The target is a DUF2384 domain-containing protein from Roseivirga, possibly just one domain of it.

Target sequence: MGNEYTIPEFPDSVVEEAFVAYLISHTISSNYVPFIKEFTTLNDEIISDCLNINVKTYRSYRDKTVELKPIQQEHTLAMLSVLKHGVKVFDSKEKLTEWLQKPNYFFDNLPPFQFLKTISGIQFLDHKLSSIESGDTI

Its site is largely helical, and the design facing it is a 75-residue minibinder.

Starting sequence: QSDVEELKQAGVFISEEEFEKIIKRLKKKFPERSDFFLEQLFVYVAKRNPKLSFEEIEKIVQEILREANKRIAAQ

Computed backbone of the complex, before any changes:
Amino acid sequence: MGNEYTIPEFPDSVVEEAFVAYLISHTISSNYVPFIKEFTTLNDEIISDCLNINVKTYRSYRDKTVELKPIQQEHTLAMLSVLKHGVKVFDSKEKLTEWLQKPNYFFDNLPPFQFLKTISGIQFLDHKLSSIESGDTI
Amino acid sequence: QSDVEELKQAGVFISEEEFEKIIKRLKKKFPERSDFFLEQLFVYVAKRNPKLSFEEIEKIVQEILREANKRIAAQ
């Protein structure tokens, strides 16, 4: 049951030049969406809600490639990039996902996955991942 | 660091007020793009063209966005 798509290597941060460079040089179609599962074990309902699409649409992207609106392309790439960053910080998608699901003081006592719903939330999450990575809890 | 401070370190001196005005103009022309993307694209182009005026940099940003939209429409 693996992901049948292939996509060009994408960035692991949303706050770097690589993110912008990728967006101006690539078309992010719906075939990028199944790659989210490569970086997290969040269930389909959570992922589809974060992407602002119904779960049936989300699942259909496993079998069909359609174009995405510009804002959806940004959001999809941002989500992939921040999750890829998170896997590097936590060493596994399982550990990342555990962290994403537990209410967190620095995320207004919400689970960090709630911040995947918006590009600004993803930027905040990416910043926090960098802080954890550097040990900058002091 | 802020976008304006990042630009300053690259030798591009723009006020927060002028930067905001440019992003607002870009957003009016390209409402389908996030403020974040428009900001980062402007920074990207400005850092690579530090001797161009902000008007010239804004035009380059618009051309990049038009070409990107053209690729989407052709699909």

On the target, Phe19, Val20, Leu23 and Ile24 form a hydrophobic patch, with Pro70 and the acidic Glu17 and Glu74 also in the site. The binder meets them mainly through helices 3 and 4 and the loop before helix 3. All structures and binding effects described here are model predictions, so experiments might show something different. Each trial is compared with the baseline, the best design so far.

Trial 1. What do the replacements K29E and Q40K do?

Result: Predicted binding is essentially unchanged, and neither is kept. Binder position 29, in helix 2, has no steady target contact with either charge. In helix 3, Lys40 rests against the target's Val20 as glutamine does.

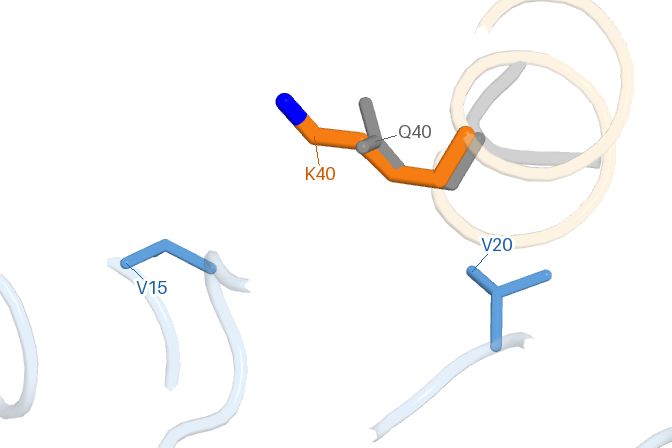
Q40K beside target Val15 and Val20, with the old side chain gray, the new one orange and target residues blue, as in all close-ups. Throughout, dashed lines are the polar contacts of just the one model drawn; a bond that most other predictions lack is treated as absent in the text.

Trial 2. How does the binder respond to R33Y and A74K?

Result: It ranks about the same, so the baseline stays. In the loop, Tyr33 takes over arginine's packing against target Pro70, while binder position 74 makes no lasting contact before or after.

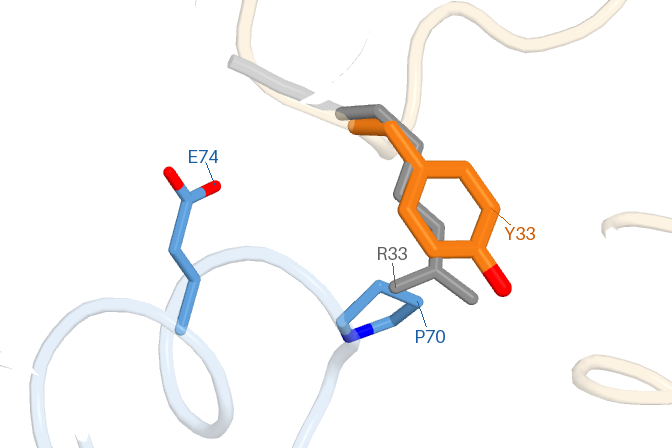
R33Y with target Pro70 and Glu74.

Trial 3. What happens with R33I and F37R?

Result: The variant is expected to be a much weaker binder and is dropped. It has no reliable placement on the target. The binder's Phe37, in helix 3, normally touches target Val20, Leu23, Ile24 and Glu74. Burying a charge in this mostly nonpolar spot is probably costly, though Ile33 may contribute.

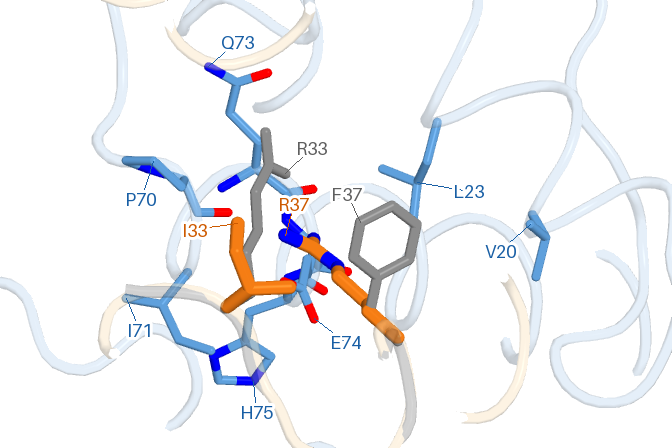
F37R and R33I laid onto the baseline pose, with target residues including Val20, Leu23, Pro70 and Glu74.

Trial 4. What is the effect of F37K with R48H?

Result: Predicted binding is sharply reduced, and the baseline stands. No convincing pose emerges. Lysine brings charge to the hydrophobic patch, while the shorter, mostly neutral histidine is unlikely to keep Arg48's salt bridge to target Glu17. Either could be responsible.

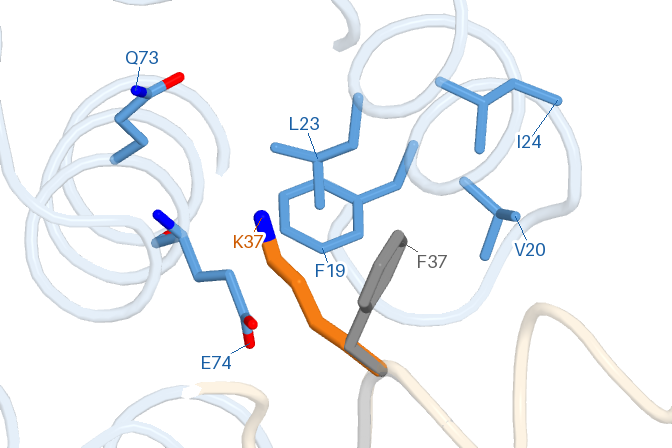
F37K laid onto the baseline pose, near target Val20, Leu23, Ile24 and Glu74.

Trial 5. How does R33Y fare alongside A68R?

Result: The modelled interface improves, and both replacements enter the baseline. Tyr33 maintains the contact with target Pro70. In helix 4, where Ala68 has no steady partner, Arg68 hydrogen-bonds to target Gln73 and the backbone of Leu23 and His26. Since R33Y brings no evident gain in trial 2, arginine's longer reach is the likelier explanation.

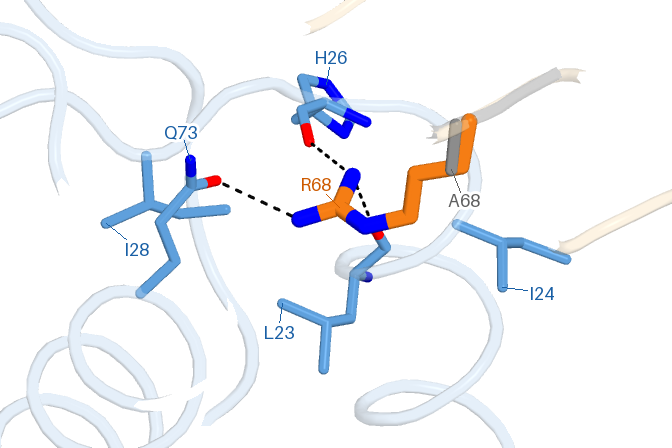
A68R among target Leu23, Ile24, His26, Ile28 and Gln73.

Trial 6. What follows from F37V and Q75N?

Result: The ranking hardly moves, and neither is adopted. The smaller Val37 retains target Leu23 and Glu74 but loses Val20 and Ile24. At the binder's end, Asn75 keeps target Glu67 and gives up Thr27. Binder Leu41 and Arg68 gain packing against target Ile24, which may compensate.

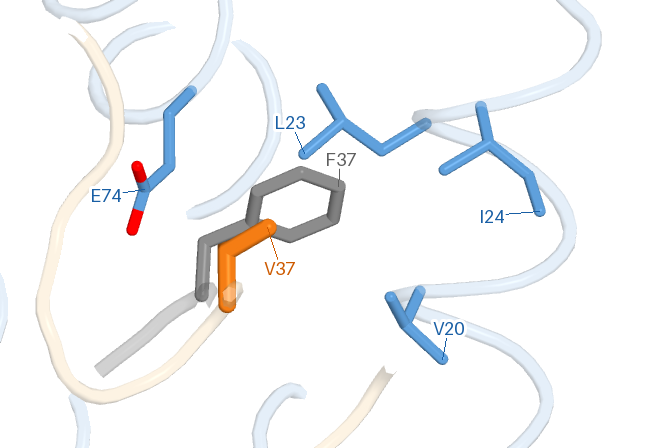
F37V with target Val20, Leu23, Ile24 and Glu74.

Trial 7. What does F37H do alone?

Result: The design ranks far lower and is set aside. Phenylalanine's packing gives way to an uncertain pose. Histidine is aromatic but polar, so, given the tolerance of valine, position 37 appears to need hydrophobicity more than a ring.

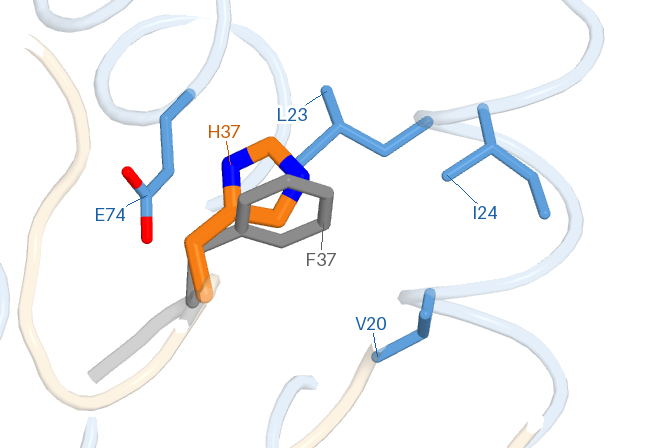
F37H with target Val20, Leu23, Ile24 and Glu74.

Trial 8. How does K8A affect the design?

Result: Predicted binding stays about level, and Lys8 remains. Neither side chain at this helix 1 position steadily touches the target. A new contact between binder Ile72 and target Gln73 brings no clear benefit.

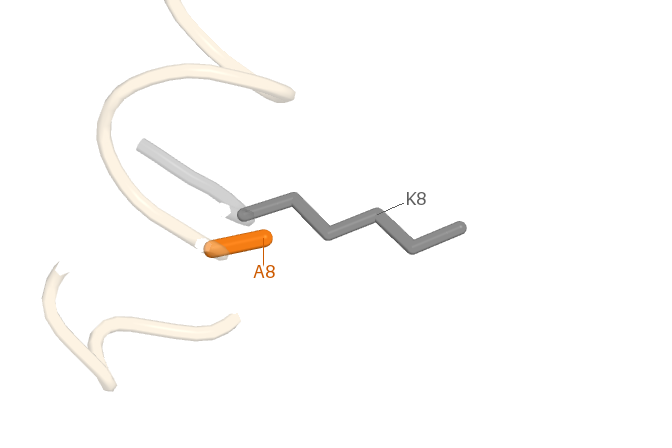
K8A, with no target residue close enough to draw.

Trial 9. What comes of L41T and R68I?

Result: This variant is expected to be a stronger binder and becomes the baseline. Leu41 packs against target Val20, whereas Thr41 only grazes Val20 and Ile24. Ile68 trades arginine's hydrogen bonds for nonpolar contact with target Ile24. The binder's Arg71 now bonds to the backbone of target Leu23 and His26, although binder Ser34 loses a backbone hydrogen bond to target Glu74. Isoleucine plausibly adds packing while making room for Arg71, but this trial does not separate the two replacements.

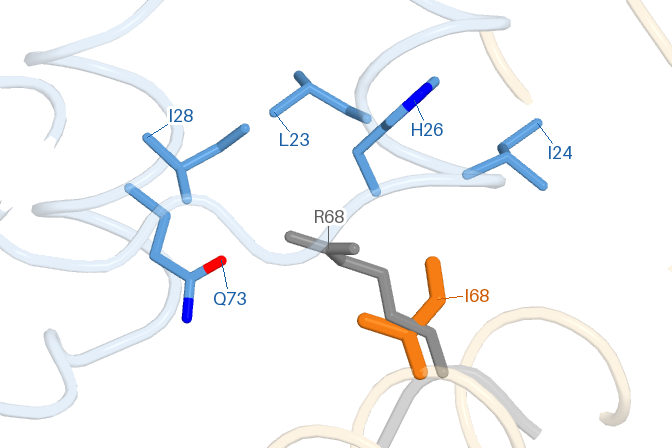
R68I among target Leu23, Ile24, His26, Ile28 and Gln73.

Trial 10. What does R48K change?

Result: The design ranks much as before, so Arg48 stays. Lys48 preserves the positive charge and the salt bridge to target Glu17. The binder's neighboring Lys47 loses its own bridge to Glu17 at little apparent cost.

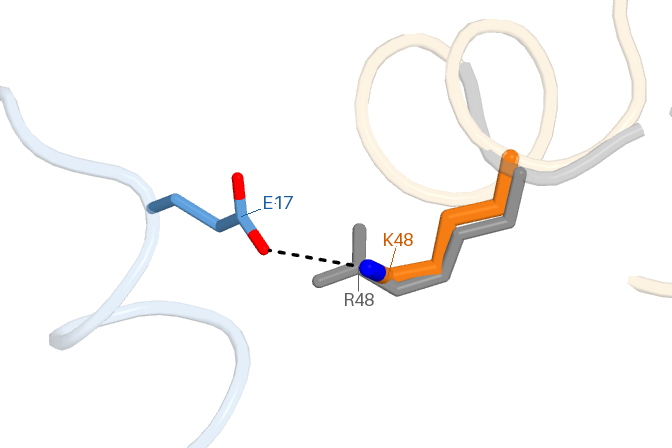
R48K beside target Glu17.

Trial 11. How do I68T and Q75L play out?

Result: The modelled interface deteriorates badly, and both are discarded. The binder's position becomes uncertain. Threonine offers less nonpolar surface to target Ile24, and leucine may suit the polar Thr27 and Glu67 less than glutamine does. Yet position 68 also accepts alanine and arginine in earlier designs, so the contacts do not fully explain the loss.

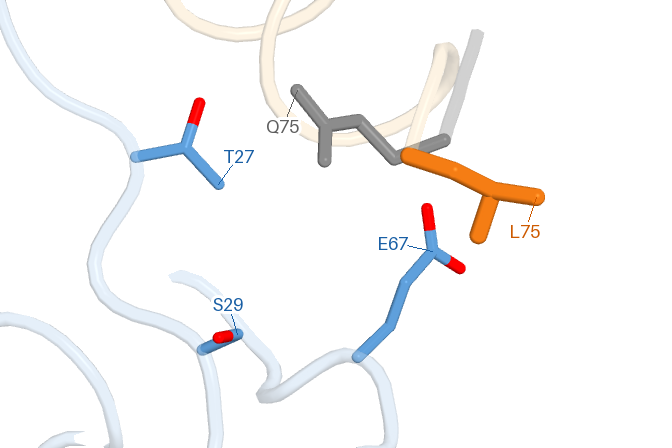
Q75L with target Thr27, Ser29 and Glu67.

Trial 12. What is the outcome of Q40R?

Result: Predicted binding is improved, and Arg40 is carried forward. It keeps the contact with target Val20 and adds a hydrogen bond to the backbone of Val15, while binder Phe37 also gains packing against Val20. Lysine makes no such bond in trial 1, suggesting that arginine's reach and guanidinium group matter more than charge alone.

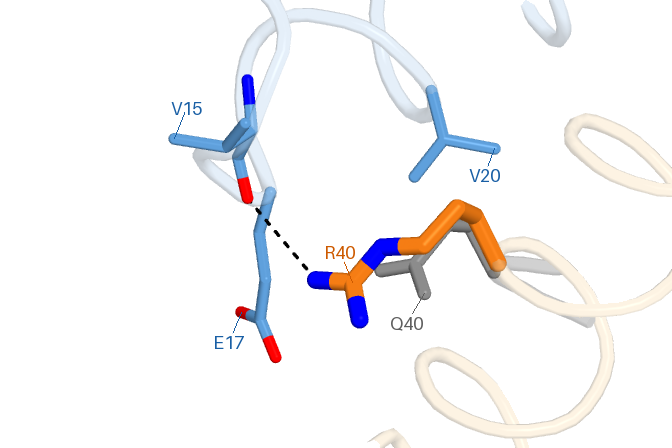
Q40R with target Val15, Glu17 and Val20.

Trial 13. What happens when Y33L accompanies R40V?

Result: The variant ranks much lower and is not kept. Its pose cannot be trusted. A valine side chain cannot reproduce Arg40's bond to target Val15, and leucine may fit target Pro70 less well than tyrosine, but their shares of the loss are unknown.

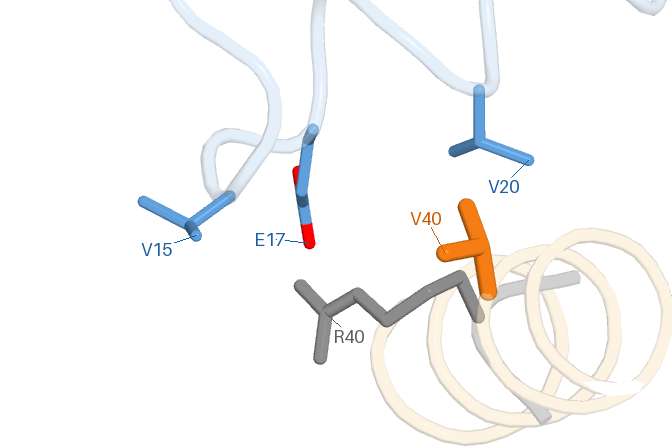
R40V laid onto the baseline pose, with target Val15, Glu17 and Val20.

Trial 14. What do Y44F and I64P bring?

Result: Predicted binding is greatly reduced, leaving the baseline in place. Phe44 still meets target Glu17, Val20 and Ala21 but loses Ile24, which Pro64 continues to touch. Binder Arg71 stops packing against target His26, while Phe37 and Ile72 gain contacts with target Glu74 and Pro70, respectively. These shifts seem modest for such a loss. Proline may disturb helix 4, though the missing tyrosine hydroxyl could also matter.

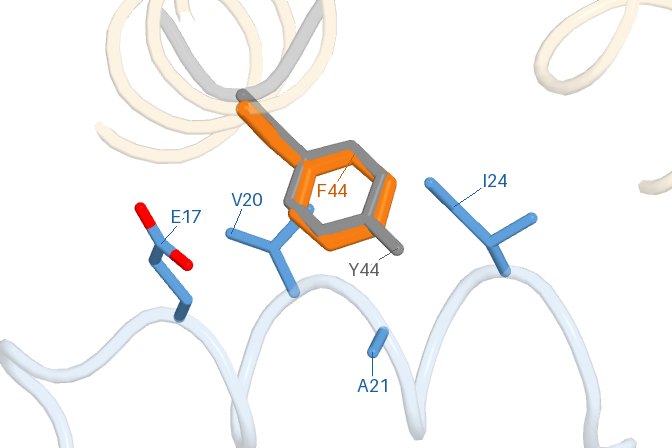
Y44F with target Glu17, Val20, Ala21 and Ile24.

Trial 15. Where does T41L leave the design?

Result: It ranks about level, and Thr41 stays. Leucine makes fuller contact with target Val20 and Ile24, but binder Arg40 loses its bond to target Val15, and these effects may cancel. This also hints that R68I drives the gain in trial 9.

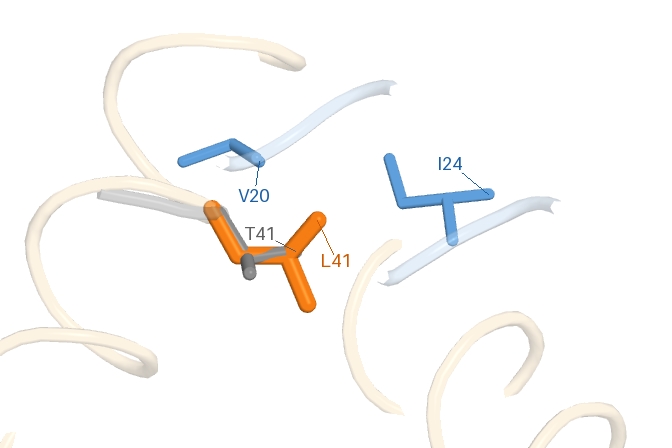
T41L beside target Val20 and Ile24.

Trial 16. How does the design respond to R71L?

Result: A far weaker binder is expected, so Arg71 is retained. From helix 4, this arginine hydrogen-bonds to the target backbone at Leu23, Ile24 and His26, bonds to Thr27, and lies against Ser25 and His26. Leucine's side chain cannot form hydrogen bonds, which probably explains why no dependable pose remains.

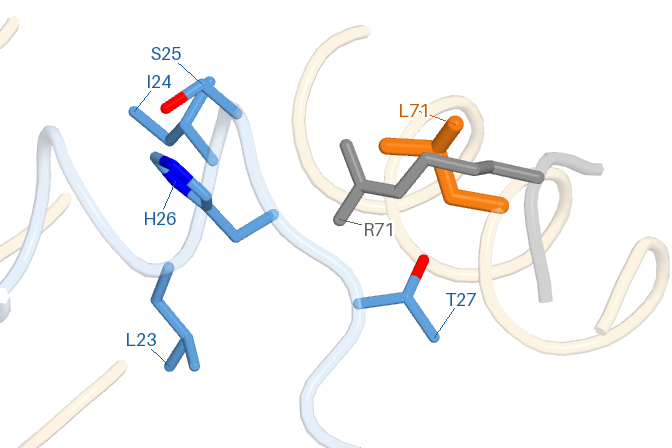
R71L with target Leu23, Ile24, Ser25, His26 and Thr27.

Trial 17. What is the effect of E32W and Y33M?

Result: The modelled interface deteriorates severely, and the pair is rejected. Both baseline loop residues lean on target Pro70, whereas the variant has no well-defined placement. Tryptophan's bulk or the loss of tyrosine's ring might disrupt the fit, but the contacts do not settle the cause.

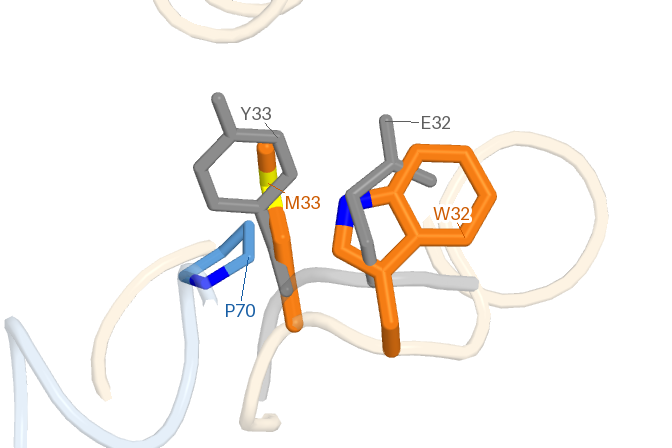
E32W and Y33M beside target Pro70.

Trial 18. What follows from F37D with R40Q?

Result: Predicted binding is heavily reduced, and the baseline holds. The variant lacks a credible pose. R40Q removes the arginine that bonds to target Val15, but only restores the trial 9 design. The further damage therefore points to Asp37, presumably because its charge faces the target's nonpolar Val20 and Leu23, near the acidic Glu74.

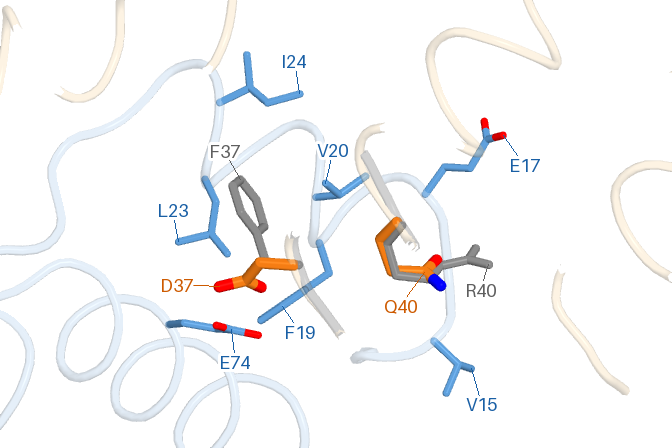
F37D and R40Q laid onto the baseline pose, with target residues including Val15, Val20, Leu23 and Glu74.

The best design overall comes from trial 12 and carries R33Y, Q40R, L41T and A68I relative to the start. It ranks far higher than the starting binder, and its interface is predicted with confidence.

Final sequence: QSDVEELKQAGVFISEEEFEKIIKRLKKKFPEYSDFFLERTFVYVAKRNPKLSFEEIEKIVQEILREINKRIAAQ

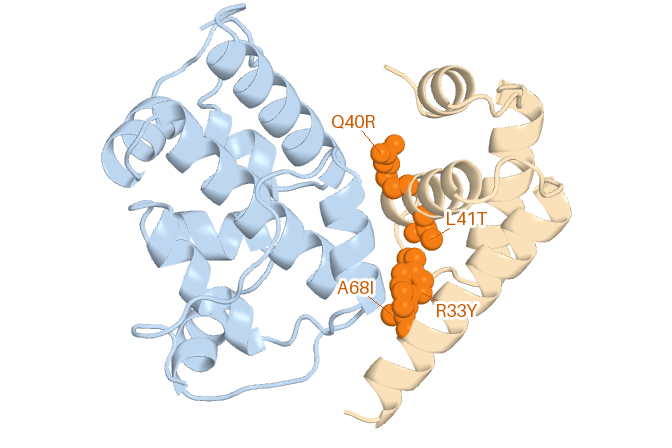
The final complex, with the target pale blue, the binder pale orange and side chains that differ from the start as orange spheres.

Against this target, the predictions favor a hydrophobic center bordered by long hydrogen-bond donors. Binder Phe37 covers target Val20 and Leu23, while Tyr44, Ile64 and Ile68 gather around target Ile24. Binder Phe36, never varied, meets target Val14, Phe19, Ile119 and Gln123. At the edges, the binder's Arg40 and Arg71 reach the target backbone, Lys47 and Arg48 pair with target Glu17, and Glu32 and Tyr33 rest on target Pro70. Binder position 41 accepts threonine or leucine, and position 48 arginine or lysine.

The predictions most clearly disfavor a polar or charged residue at binder position 37 and the loss of Arg71's hydrogen bonds. Paired replacements also suggest caution with proline in helix 4 and with reshaping the loop against target Pro70.